Nanobody replacements against chloroplast ribosomal protein L9

A helix-borne glutamine, able both to donate and to accept hydrogen bonds, sits beside a patch of leucine, isoleucine and valine on the target, chloroplastic 50S ribosomal protein L9 from Pentapetalae.

Target sequence: MHSSFRHMLSMFTFLQVKEEAQQLALIFETVGAFKVKRKGGKGKQIFGSVTAQDLVDIIKAQLQREVDKRVVDLPEIRETGEYIAELKLHPEVTARVKLNVSAN

Starting binder, a 117-residue nanobody (VHH): QVQLVESGGGLVQSGDSLRLSCTASGRISDFVLMGWYRQAPGKRRELVADILLNGLLFYADSVKGRFTISRDNTKDTVYLQMNSLKPEDTAVYYCNAISFDEPASYWGKGTQVTVSS

The two are predicted to dock like this:
């Protein structure tokens, strides 16, 4: 009895995750870049870095949506500029998130 | 400053209908999307329905066929028609809007919907 119930719950959880992933991907496709500011260094260099955790925190703060940092594929960011992160939100859903990194 | 004000919540019986309204202080055409989320005690806030500026709609599986989202741009209002309500629909319902630039969510204060059996 319990194994069938747990299987059914797993199926419902999976479907809900995919639909949320599709909605998030559509939002990211439609909105502009998330702005990130860092202390500037020499030229276009920035002090510190921009990490997957930073992106997850920005998404939670600005959209109030949870994303696991392990799904984030973010290029190495050492300078100001525009970057694209890829989020593997679901095996069938990869979202592209635009970032605009600028100096204070 | 955008403010979102929900109305239409209440206590109803299983099988009843309710219509929620969310009125924006600005133009709803200025948002990427508007929608409804709900949160039951001890659970995370979950998406119920969205309507995008281009007219595309999204519904959670749990409400498909029972709930209908719509908008009236002339009144800057988004509606959620909730039919065939079930006790599991009991939650605080929040209006949500997402801006285009430097994307941000705007949230209403919520309206309680309670469905007794």
């Amino acid at each position: 009895m319990h194994s069938s119930f747990r299987h059914m719950l797993s199926m419902f959880t999976f479907l809900q995750v995919k639909e949320e992933a599709q909605q998030l991907a559509l939002i990211f496709e439609t909105v502009g870049a998330f702005k990130v500011k860092r202390k500037g260094g020499k030229g276009k260099q920035i002090f510190g870095s921009v990490t997957a955790q930073d992106l997850v925190d920005i998404i939670k703060a600005q959209l109030q949506r949870e994303v696991d940092k392990r799904v984030v594929d973010l290029p190495e960011i050492r300078e100001t500029g525009e970057y694209i992160a890829e989020l593997k939100l679901h095996p069938e859903v990869t979202a592209r998130v635009k970032l605009n990194v600028s100096a204070n | 400053q955008v403010q979102l004000v929900e109305s239409g919540g209440g206590l109803v019986q299983s099988g009843d209908s309710l219509r929620l309204s969310c009125t924006a202080s600005g133009r709803i055409s200025d948002f990427v999307l508007m929608g409804w989320y709900r949160q039951a005690p001890g659970k995370r806030r979950e998406l119920v329905a969205d309507i995008l500026l281009n007219g595309l709609l999204f519904y959670a599986d749990s409400v498909k066929g029972r709930f209908t989202i719509s908008r009236d741009n002339t009144k800057d209002t988004v509606y959620l028609q909730m039919n065939s309500l079930k006790p599991e629909d009991t939650a605080v319902y929040y209006c949500n809007a997402i801006s285009f630039d430097e994307p941000a969510s705007y949230w209403g204060k919520g309206t309680q919907v309670t469905v007794s059996s």

Numbering is sequential along each chain and follows no antibody scheme. All structures and outcomes here come from computation, and none is measured. Each variant is compared with the parent, the best design up to that point, beginning with the starting nanobody.

1. I98V and P103K in CDR3 likely give a poorer binder than the parent. The binder's Ile98 rests against target Ile27 and Leu63, while its Pro103 meets target Val31 and Phe34 and makes a backbone hydrogen bond to Gln62. The variant cannot be placed reliably on the target. Lysine may suit this nonpolar patch badly, but its effect is not isolated.

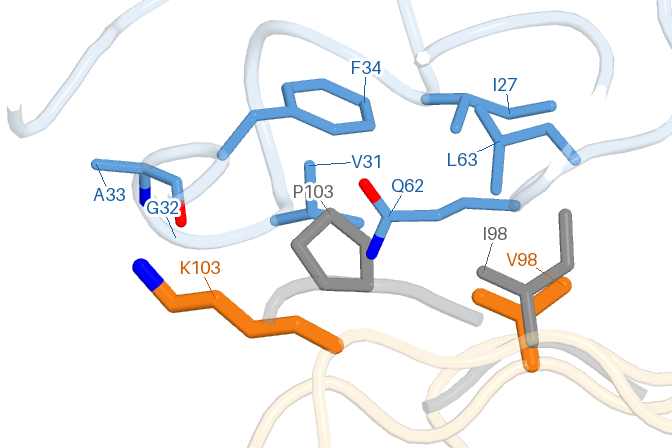
I98V and P103K laid onto the parent's pose, with old side chains gray, new ones orange, and target residues including Ile27, Val31 and Phe34 blue. Throughout, dashed lines are the polar contacts of just the one model drawn; the text counts only contacts that most of the models share.

2. Variant D50N/L52V is predicted to be a severely compromised binder. In the parent's CDR2, Asp50 hydrogen-bonds to target Gln23 and Leu52 leans on target Leu26. No dependable pose emerges, so it is only an inference that the shorter valine loses its reach to the helix.

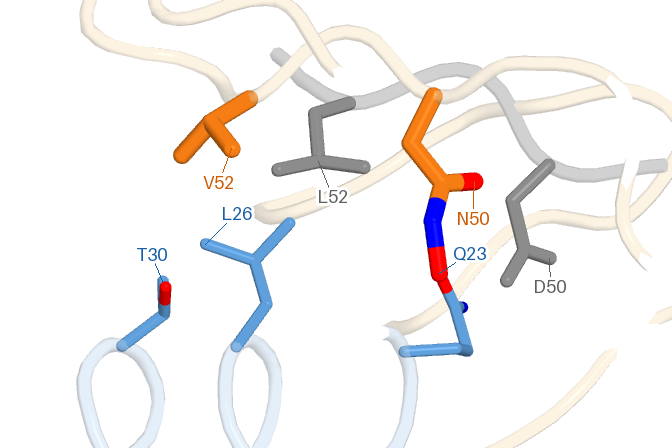
D50N and L52V beside target Gln23, Leu26 and Thr30.

3. When V32I and I98L are introduced, predicted binding declines. The parent's Val32, in CDR1, contacts target Thr30 and Val31, close to where binder Ile98 meets target Ile27. Both replacements stay hydrophobic, yet the variant's placement is uncertain, suggesting that shape matters here too.

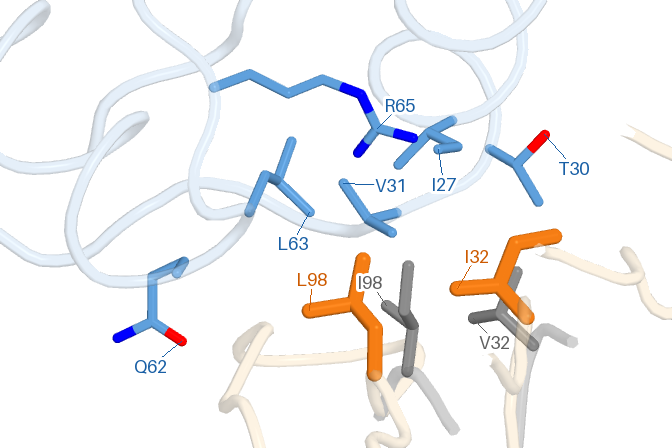
V32I and I98L with target Ile27, Thr30, Val31 and Leu63.

4. L52V with P103I likely makes a poorer binder than the parent. The replacements alter the CDR2 contact with target Leu26 and the CDR3 contact with target Val31 and Phe34, and the new contacts are unresolved. Isoleucine lacks the ring with which proline restrains a backbone, so a looser loop may contribute.

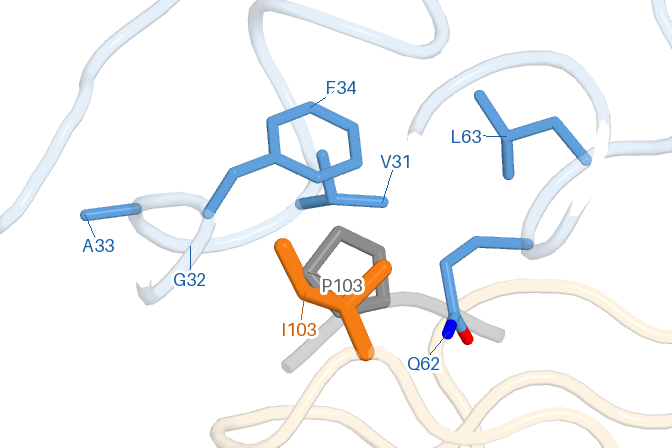
P103I near target Val31, Phe34 and Gln62.

5. Variant V32F/F100M is modelled as a much weaker binder, with no trustworthy pose. Phenylalanine may be too bulky where binder Val32 fits against target Thr30 and Val31. The parent's Phe100, in CDR3, shares a backbone hydrogen bond with target Gly32, which methionine could in principle keep.

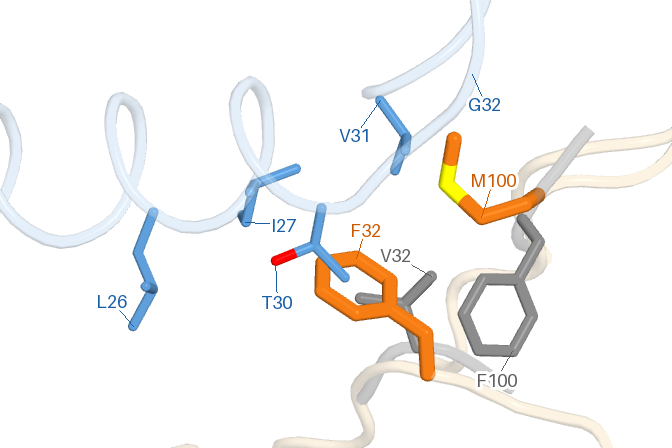
V32F and F100M laid onto the parent's pose, by target Thr30, Val31 and Gly32.

6. With L33F and P103L introduced, predicted binding falls sharply. The parent's Leu33, in CDR1, touches target Ile27, and its Pro103 lies against target Val31 and Phe34. Larger side chains could crowd either spot, but the variant's pose is too uncertain to tell.

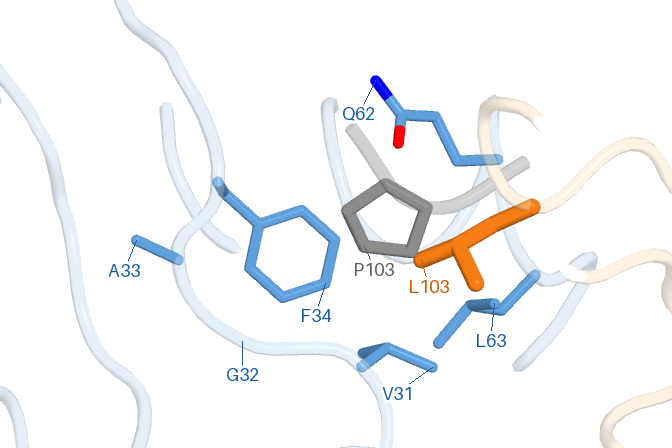
P103L with target Val31, Phe34 and Gln62.

7. F58H and Y59I in CDR2 likely yield a far poorer binder. The parent's Phe58 lies against target Glu19, which its Tyr59 only grazes. Both replacements reduce aromatic surface, perhaps weakening the contact or the nanobody's local structure, though there is no reliable pose to check.

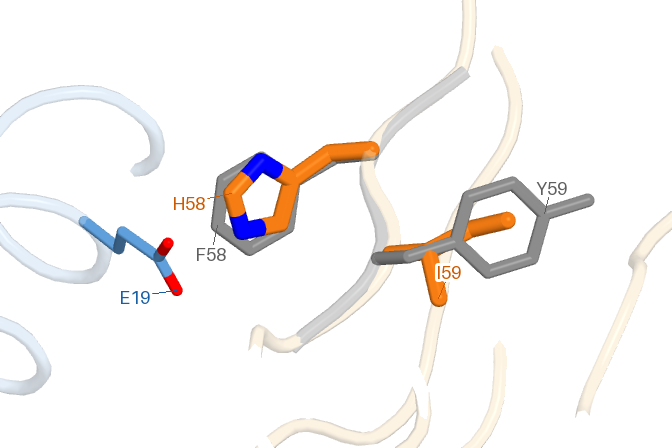
F58H and Y59I laid onto the parent's pose, next to target Glu19.

8. Variant I98L/F100L is computed to be a compromised binder, and its contacts cannot be assigned. Leucine moves the branch point of the side chain facing target Ile27 and Leu63, and removes the ring from the residue bonded to target Gly32. I98L also appears in variant 3, but never alone. The starting design remains the parent.

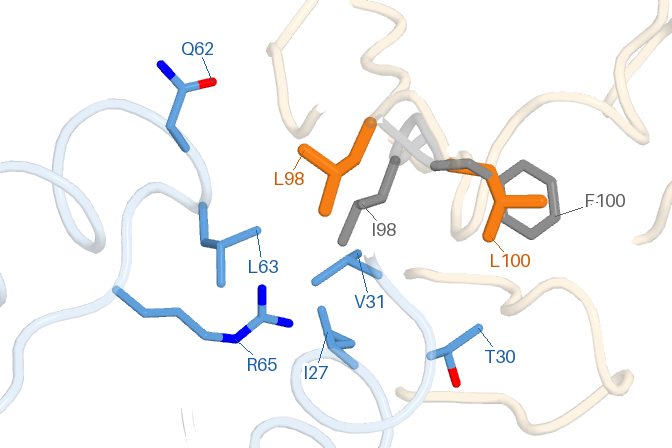
I98L and F100L near target Ile27, Val31 and Leu63.

9. When L56R and F58Y are introduced into CDR2, predicted binding improves. Binder Leu56 has no consistent partner, whereas Arg56 hydrogen-bonds to target Gln22 and Gln23. Binder Tyr58 keeps the contact with target Glu19 and extends it to Glu20 and Gln23. Large side chains with polar tips plausibly suit this polar stretch of helix. Both replacements carry forward.

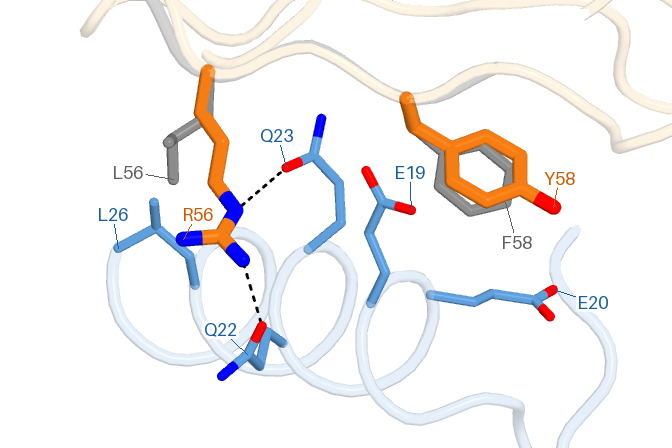
L56R and F58Y, with the old binder laid onto the new pose, by target Glu19, Glu20, Gln22 and Gln23.

10. D101G in CDR3 likely gives a far poorer binder than the parent, and is dropped. Binder Asp101 only brushes target Gly32 and the variant has no settled pose, so contacts do not explain the loss. Glycine may make the loop too flexible to hold its binding shape.

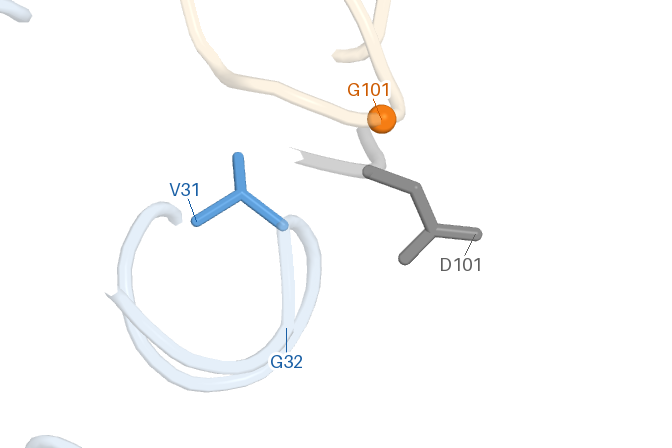
D101G beside target Val31 and Gly32.

11. Variant E102D/A104V is predicted to be an improved binder. In CDR3, Glu102 forms a salt bridge with target Lys35; the shorter Asp102 still touches that lysine but hydrogen-bonds to its backbone and to target Gln62. Binder Val104, like the alanine before it, hardly reaches the target. The new bonds may outweigh the loss of the salt bridge and of a hydrogen bond from binder Ser105 to target Leu63. This variant becomes the parent.

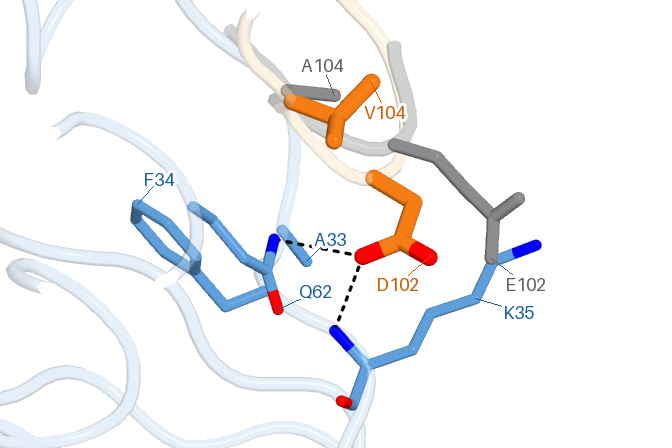
E102D and A104V with target Phe34, Lys35 and Gln62.

12. When L52F alone enters CDR2, modelled binding improves, and the replacement is kept. Binder Leu52 contacts target Gln23, Leu26 and Ile27, while Phe52 sits against Leu26 and Thr30 in a shifted pose. Framework Tyr37 and Leu47 now reach target Gln23, although binder Asp50 loses a salt bridge to target Arg65 and binder Arg56 its bond to target Gln22. The benefit may come as much from reseating the nanobody as from the ring's own contacts.

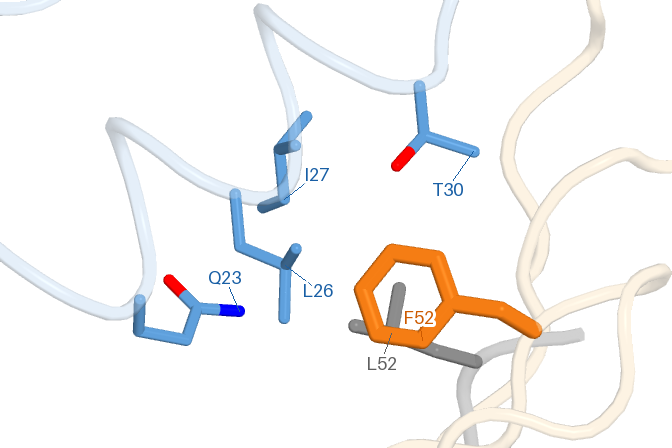
L52F among target Gln23, Leu26, Ile27 and Thr30.

13. L33A and I98V likely make a better binder than the parent, and both are retained. Binder Ala33 gives up the contact with target Ile27, while binder Val98 keeps it but leaves target Leu63. The binder's Phe52 trades target Thr30 for Gln23 and Ile27, so the smaller side chains may make room for its ring. I98V is also part of the weaker variant 1, which suggests that the accompanying residues matter.

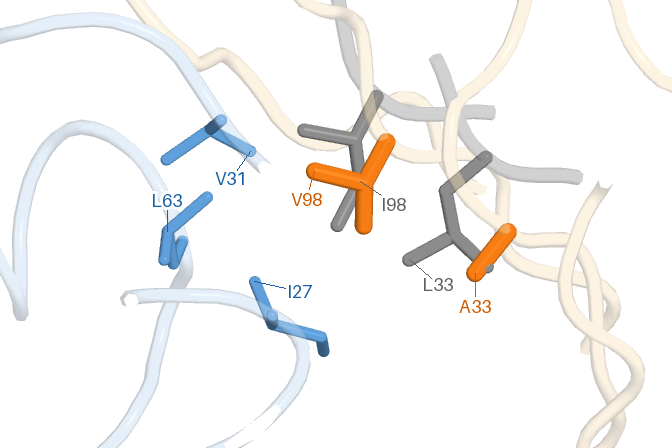
L33A and I98V by target Ile27, Val31 and Leu63.

14. Variant D50T/D102P is computed to be an improved binder and becomes the parent. Binder Thr50 preserves the aspartate's hydrogen bond to target Gln23 without its charge. Binder Pro102 loses contact with target Lys35 and the bond to Gln62, but its neighbour Asp101 gains a salt bridge to that lysine. Proline may set CDR3 in a shape that allows this pairing.

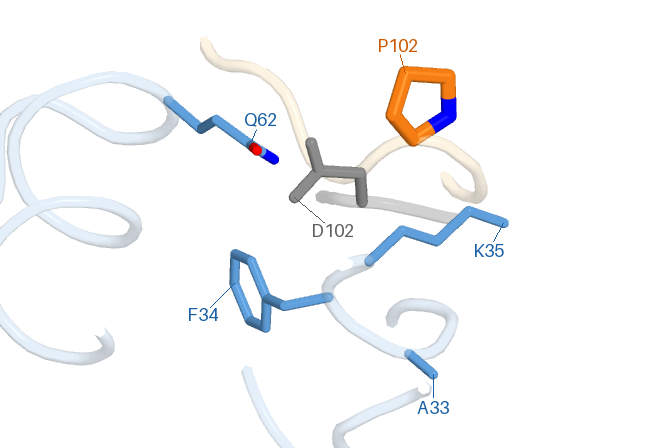
D102P near target Phe34, Lys35 and Gln62.

15. When Y59H and V98A are introduced, predicted binding declines steeply. The parent's Tyr59 scarcely meets target Glu19, while its Val98 rests on target Ile27. Alanine may be too short to cover Ile27, but the pose is unreliable and the histidine could also be responsible.

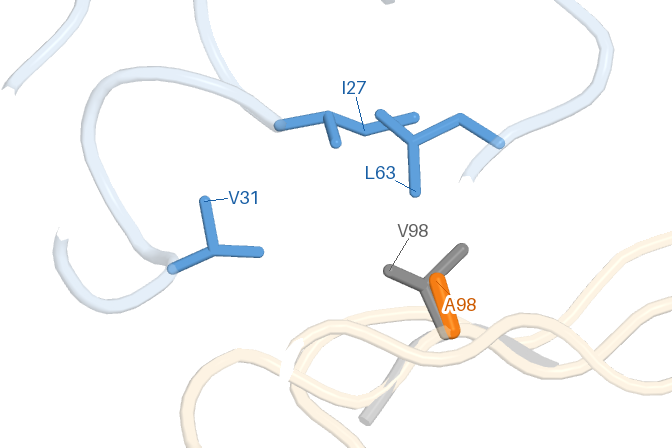
V98A laid onto the parent's pose, with target Ile27, Val31 and Leu63.

16. T50I and F52N in CDR2 likely produce a much poorer binder. Binder Ile50 still touches target Gln23 but lacks threonine's hydrogen bond. Where the parent's Phe52 spans target Gln23, Leu26 and Ile27, Asn52 only skims Leu26, and binder Arg56 also loses contact with that leucine. The missing bond and the lost hydrophobic cover are both plausible causes.

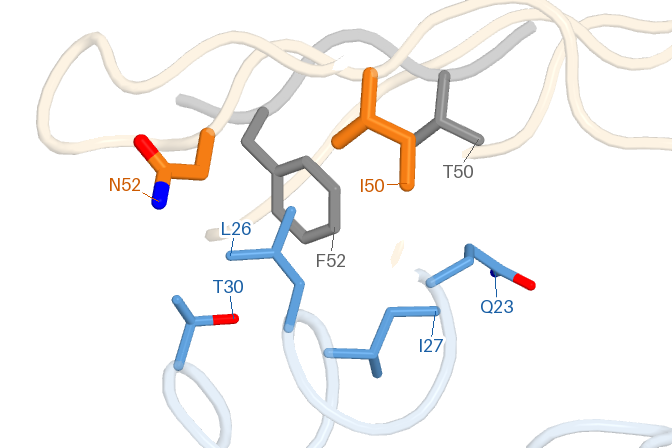
T50I and F52N facing target Gln23, Leu26 and Ile27.

17. Variant T50Y/F52R is predicted to be a heavily compromised binder, with no credible placement. Tyrosine may overfill the space where binder Thr50 meets target Gln23, and arginine would bring a charge to the nonpolar target Leu26 and Ile27. The parent is unchanged.

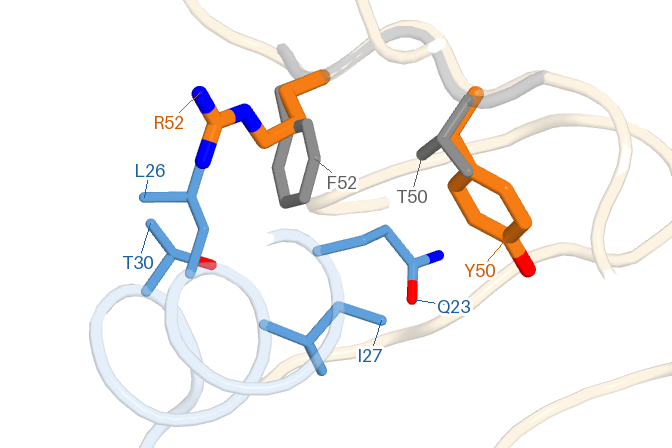
T50Y and F52R laid onto the parent's pose, by target Gln23, Leu26 and Ile27.

The best design overall is variant 14, predicted to bind far better than the starting nanobody and with a confidently modelled interface. Relative to the start it carries L33A, D50T, L52F, L56R, F58Y, I98V, E102P and A104V.

Final sequence: QVQLVESGGGLVQSGDSLRLSCTASGRISDFVAMGWYRQAPGKRRELVATIFLNGRLYYADSVKGRFTISRDNTKDTVYLQMNSLKPEDTAVYYCNAVSFDPPVSYWGKGTQVTVSS

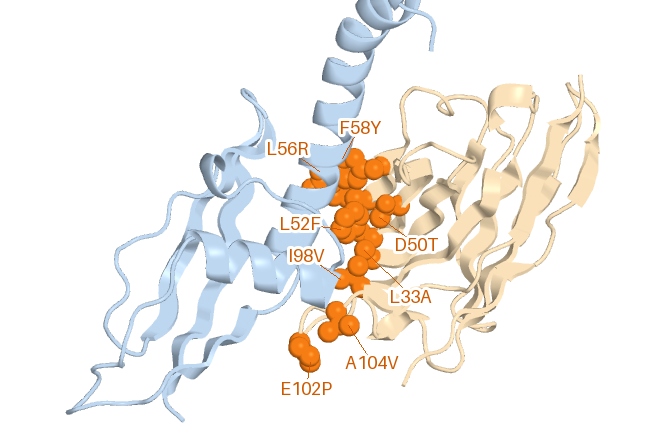
The final complex, with the target pale blue, the binder pale orange and side chains that differ from the start as orange spheres.

The predictions favor a binder that offers hydrogen bonds to target Gln23 and covers the nearby Leu26 and Ile27. On the binder, that means a small polar residue at 50, working with Tyr37, plus phenylalanine at 52 and the pair Arg56 and Tyr58 along the helix. With Phe52 present, alanine at 33 together with valine at 98 is preferred. At the edges, binder Arg44 and Asp101 pair with the opposite charges of target Glu20 and Lys35.

In CDR3, the predictions favor keeping Pro103 against target Val31 and Phe34, and the backbone hydrogen bonds from binder positions 100, 103 and 105 to target Gly32 and Gln62. They argue directly against glycine at binder position 101. On the weaker evidence of paired replacements, they also disfavor bulky rings at binder positions 32, 33 and 50, a short, polar or charged residue at 52, leucine or alanine at 98, and the loss of Tyr59 or Pro103.